Target, ribosomal protein L7Ae/L30e/S12e/Gadd45 domain-containing protein from Erysipelotrichaceae: MPADQILSLAQLCIKTGRYAKGDALLPSIQKEQARCVLVSDGCGANRAKKIQDKCAFYHIALIKLPAWQFDAISSKVNGAVAILDPGFASGIIKAALRKQNDPEIELFNLPELTNPKTSQ

Starting minibinder: SPVRKMNEILQNIYDAIEKKDAKSARRYIDEFKYELEKNRKRFSEEEYIEYSEIHDVAKSYWEEHLAQ

Computed backbone of the complex, before any changes:
Amino acid sequence: MPADQILSLAQLCIKTGRYAKGDALLPSIQKEQARCVLVSDGCGANRAKKIQDKCAFYHIALIKLPAWQFDAISSKVNGAVAILDPGFASGIIKAALRKQNDPEIELFNLPELTNPKTSQ
Amino acid sequence: SPVRKMNEILQNIYDAIEKKDAKSARRYIDEFKYELEKNRKRFSEEEYIEYSEIHDVAKSYWEEHLAQ
């Protein structure tokens, strides 16, 4: 599989345990613990709308991915996942910004590229 | 292929981090960087940037959470 920074960093962050899914996802946004959120095209419309509205209110980056890409992240998550680690989130956001012209990916509330750096 | 080797090392990093095996995680993170730089000219600019950023995030996580 070729390089895929969004996929690789999401997979790695989940291995660290620094993520929220299911019933924990919306609280993680509301408590401002989520640093970015990934949502699948395959997520139910009502759930996706609730997540998107909360991310907009709390200014949390949201990245909507095609289901085939989201499904490669982890069997532990279904439809959506919040990334709680600032370093992983920053790396995912940087990769997403490089893909802003990709019609299959939708980006919302993305901060400037100068958000916390992963290294210097 | 150089991509296949990078993916193999990346899987080793995933496994070591899941186990919280700090010594192995650091060894594989360093190996990832070594192989990336050794094969730099065999990667596109986009691939090199993406692998470099994956490395940098993994290393920063290791330094903050595994290097006790």

All complexes and binding outcomes here were computed predictions, not measurements.

## Candidate 1

E18->K + V57->I sent predicted binding sharply downward. The complex could not be modeled reliably. In helix 1, binder E18 had formed salt bridges with target K15 and K76, which lysine would probably repel. In helix 3, binder V57 had rested against target L9 and F88. Neither edit was isolated, and the starting design remained the baseline.

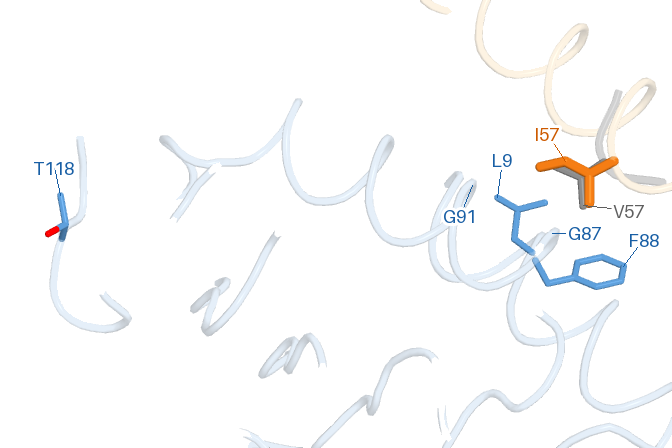
V57->I near target L9 and F88, with the old side chain gray, the new one orange and target residues blue. Dashes in these pictures mark polar contacts in a single prediction; some don't hold up in repeat predictions, and the text doesn't count them.

## Candidate 2

I49->D, compared with the baseline, was predicted to reduce affinity greatly. This helix 3 residue had only grazed target Q5 and R98. With aspartate there, binder E53 lost its bonds to both and paired with target K94 instead. The added charge may have disturbed that polar network.

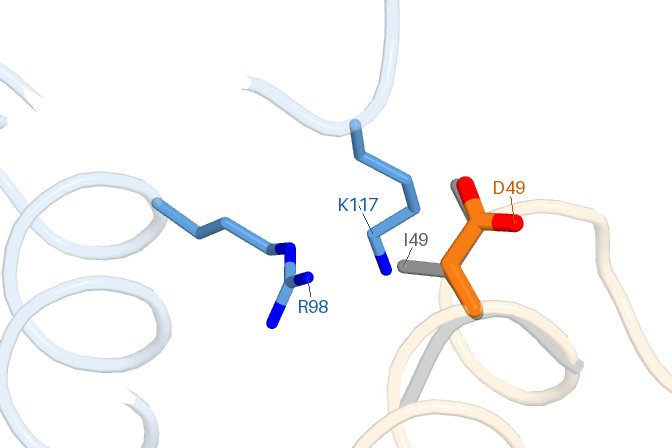
I49->D near target R98 and K117.

## Candidate 3

The E53->Q variant greatly weakened predicted binding. No dependable placement emerged. In helix 3, binder E53 had hydrogen-bonded to target Q5 and formed a salt bridge with target R98. Glutamine keeps the size and can still hydrogen-bond, so the missing negative charge was the likely cause.

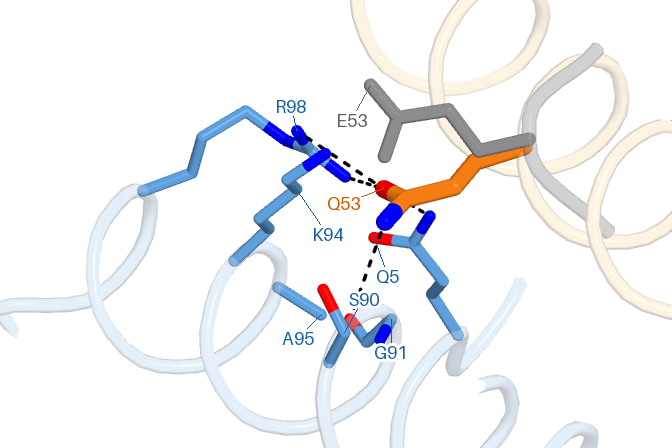
E53->Q near target Q5, K94 and R98.

## Candidate 4

Adopting L10->P + E18->M would have left a far poorer predicted binder. Its position on the target was uncertain. Binder L10 had only brushed target S8, but proline could disrupt helix 1, while methionine could not replace E18's salt bridges. Either might have been responsible.

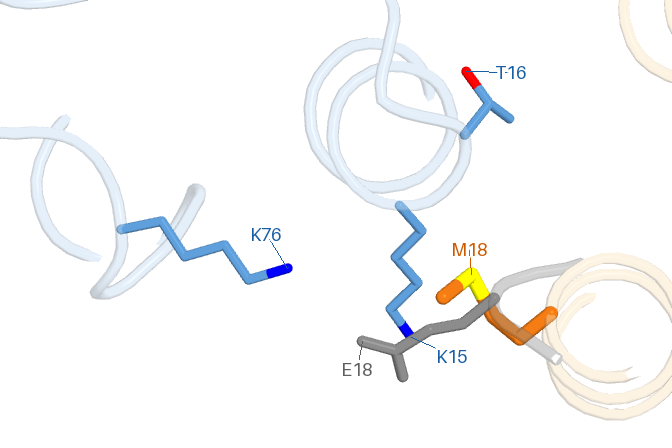
E18->M near target K15, T16 and K76.

## Candidate 5

The sequence containing V57->W was predicted to bind much more loosely. It found no convincing fit. Valine had nestled against target L9 and F88, and the far larger indole ring probably lacked room there.

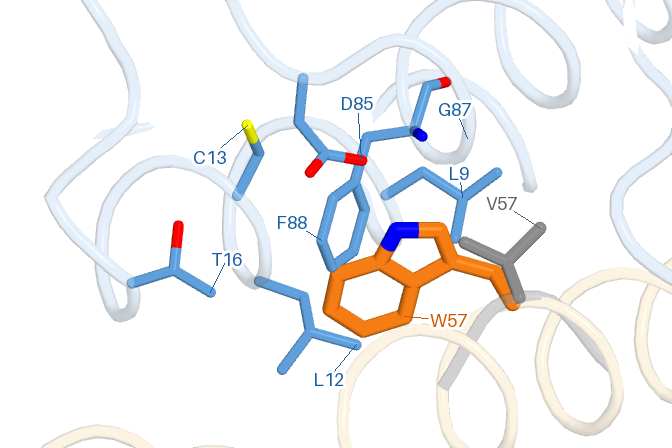
V57->W laid onto the earlier design's pose, near target L9, L12 and F88.

## Candidate 6

For I17->V + F43->L, the predicted change in binding was an increase. In helix 1, the smaller valine kept isoleucine's contacts with target L12, K15 and T16. Binder position 43, in a loop, made no lasting target contact before or after. Binder E50 gained a hydrogen bond to the backbone of target Q5, perhaps through a small shift in seating. Neither edit could be credited alone, and both entered the baseline.

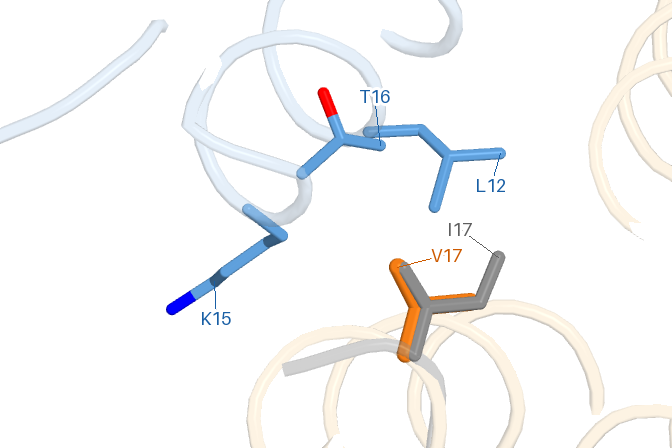
I17->V beside target L12, K15 and T16.

## Candidate 7

Y14->M moved predicted binding upward. In helix 1, tyrosine had hydrogen-bonded to target Q11 and the S8 backbone while lying against Q11, L12 and K15. Methionine gave up those bonds but fitted against all four residues, and binder E50's new hydrogen bond also disappeared. A flexible, nonpolar chain apparently suited this surface well enough to outweigh the losses. M14 joined the baseline.

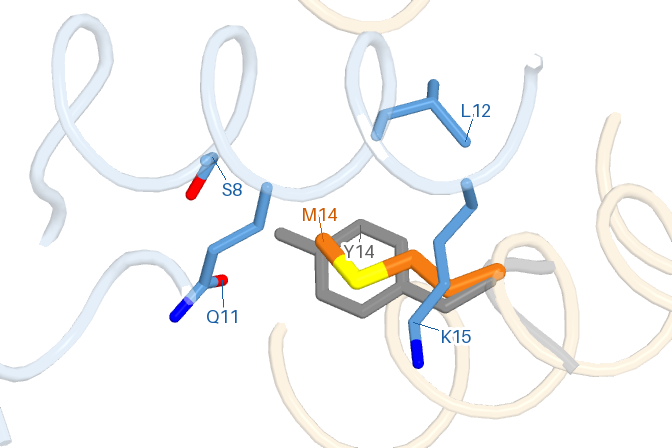
Y14->M beside target S8, Q11, L12 and K15.

## Candidate 8

E18->D + E53->R was predicted to lower affinity far below the baseline's. The binding arrangement was unresolved. Aspartate kept its charge but had less reach toward target K15 and K76, while arginine put a positive charge where glutamate had paired with target R98. Given candidate 3, the reversal alone could plausibly have sufficed.

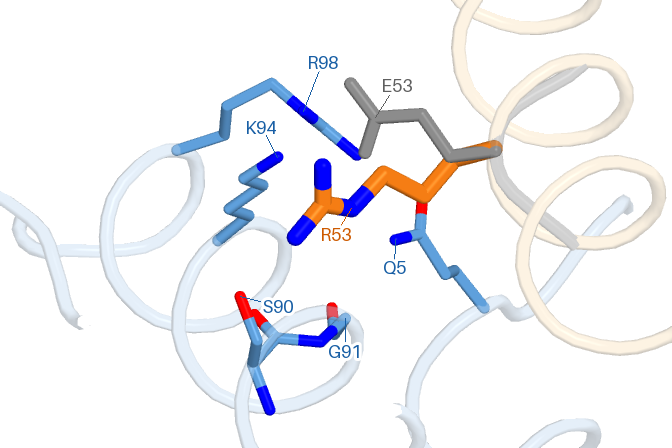
E53->R laid onto the earlier design's pose, near target Q5, K94 and R98.

## Candidate 9

The E45->D + Y51->F variant did essentially nothing to predicted binding. Both edits lay in helix 3. Position 45 stayed out of regular contact with the target, and phenylalanine met target A3 as tyrosine had, suggesting that the hydroxyl was dispensable. The baseline was retained.

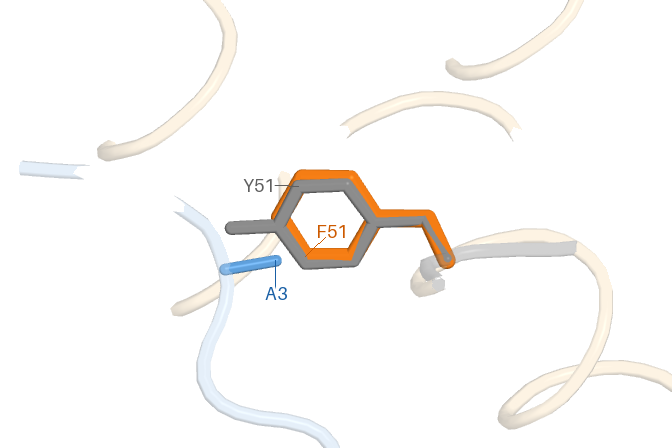
Y51->F beside target A3.

## Candidate 10

Adopting H65->N would have roughly matched the baseline's predicted binding. Near the end of helix 3, histidine had both leaned against target R18 and hydrogen-bonded to it. Asparagine kept only the bond, so the ring contact seemed to add little. H65 stayed.

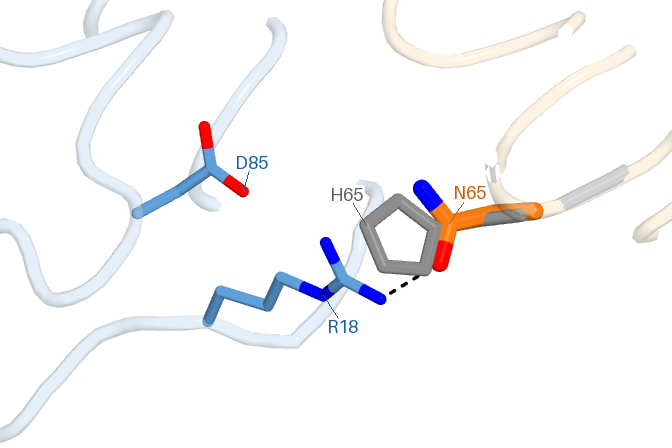
H65->N near target R18 and D85.

## Candidate 11

The sequence containing M14->R + H65->W was predicted to bind about as tightly as the baseline. Arginine lost contact with target S8 but lay along Q11, L12 and K15 and hydrogen-bonded to Q11. Tryptophan abandoned target R18, which formed a salt bridge with binder E64 instead. Binder I13 and E50 also gained contacts with target L12 and A3, respectively. Gains and losses may have canceled, and neither edit was kept.

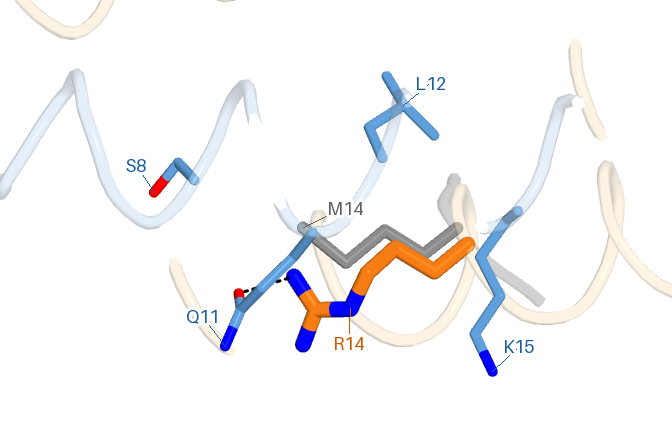
M14->R beside target S8, Q11, L12 and K15.

## Candidate 12

For V57->H, the predicted change in binding was a large decrease. Histidine still touched target L9 and F88, reached G91 and hydrogen-bonded to the G87 backbone, but binder V17 lost its contact with target L12. A larger, polar ring in this hydrophobic site may have pushed the other helix out of place.

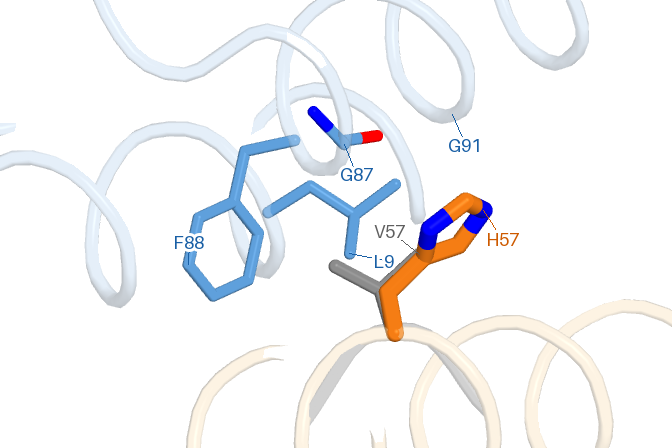
V57->H among target L9, G87, F88 and G91.

## Candidate 13

E46->K moved predicted binding in neither direction appreciably. This helix 3 glutamate had only skimmed target K99, and lysine made no persistent contact. The position seemed too peripheral for charge to matter, and the baseline stood.

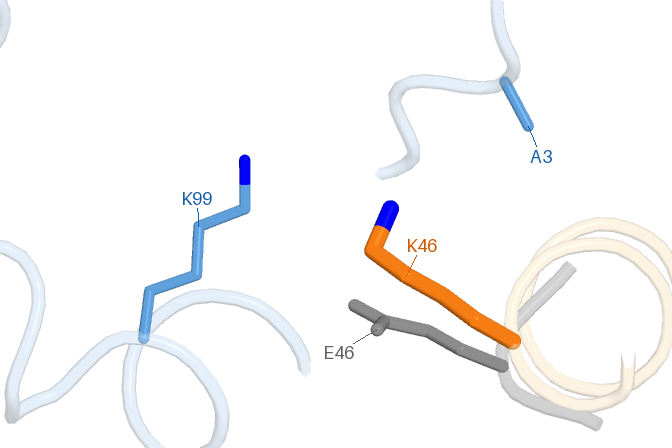
E46->K near target A3 and K99.

## Candidate 14

E50->Y + E64->H, both in helix 3, was predicted to reduce affinity relative to the baseline. Glutamate 50 had rested on target Q5, whereas tyrosine also reached A3 and hydrogen-bonded to S8. Position 64 remained disengaged. Binder K20 gained a hydrogen bond to the target T16 backbone, but binder V3, M14 and Y51 lost contact with target P2, S8 and A3, respectively. Tyrosine may have displaced its neighbors, although its effect was not isolated.

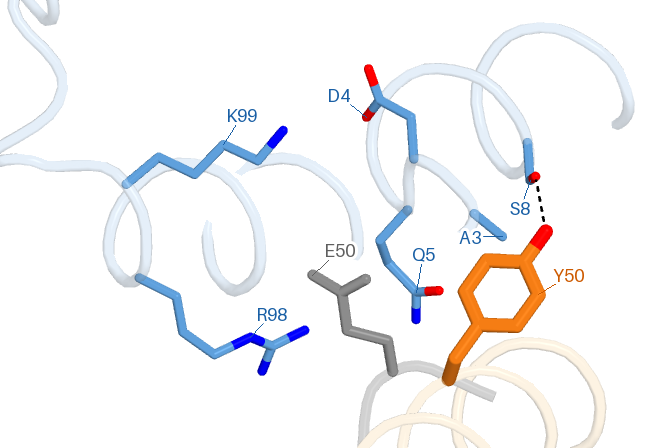
E50->Y near target A3, Q5 and S8.

## Candidate 15

The E18->L + Y61->I variant cut predicted binding severely. No trustworthy complex resulted. Leucine could not form salt bridges with target K15 and K76, and isoleucine replaced a helix 3 ring that had spanned target T16, R18 and F88. Either loss could have mattered.

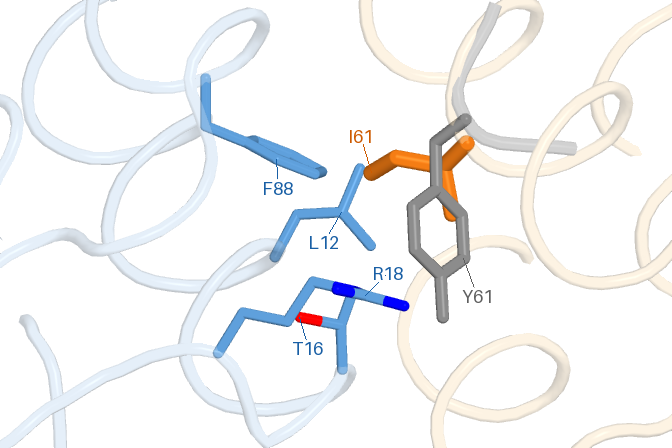
Y61->I laid onto the earlier design's pose, near target T16, R18 and F88.

## Candidate 16

Adopting M14->I + V57->I would have left the baseline the better predicted binder. I14 kept target L12 and K15 but lost S8 and Q11, probably because it is shorter and branched. I57 retained target L9 and F88, while binder E18 lost its salt bridge to target K76. Blame could not be divided, but a complex did form with I57, which pointed toward E18->K as the main problem in candidate 1.

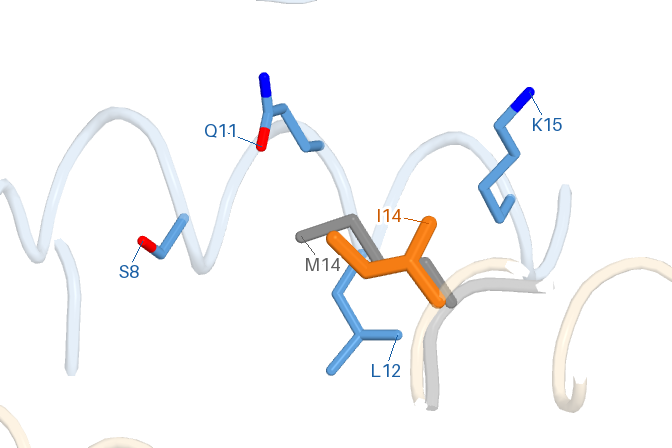
M14->I near target S8, Q11, L12 and K15.

## Final design and what the target wants

Candidate 7 was the best overall, carrying Y14->M + I17->V + F43->L, and was predicted to bind far better than the start.

Final sequence: SPVRKMNEILQNIMDAVEKKDAKSARRYIDEFKYELEKNRKRLSEEEYIEYSEIHDVAKSYWEEHLAQ

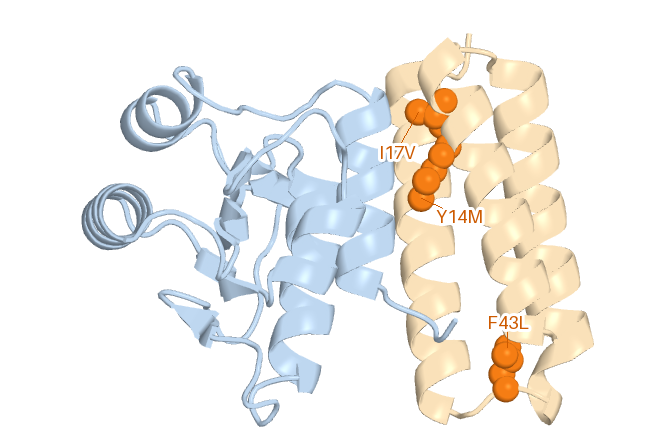
The final complex, with the target pale blue, the binder pale orange and side chains differing from the start as orange spheres.

The predictions favored a closely fitted nonpolar center between binder helices 1 and 3. That meant flexible methionine at 14 across target S8, Q11, L12 and K15, valine at 17 against L12 and T16, and small valine at 57 against L9 and F88. Binder I54, never varied, covered target Q5, S8 and L9. Aromatic Y61 covered target T16, R18 and F88, though its only replacement came with another edit.

On the flanks, the predictions favored glutamate at binder 53, facing target Q5 and R98, and probably at 18, facing K15 and K76. Every candidate lacking E18 fared much worse, but each also carried a second edit. Binder positions 45, 46, 51 and 65 tolerated the substitutions tried.

The predictions argued against rings at 57, loss of negative charge at 53 and aspartate at 49. Less certainly, they disfavored isoleucine at 14, tyrosine at 50 and proline within helix 1. Extra hydrogen bonds did not ensure better predicted binding when established contacts were lost.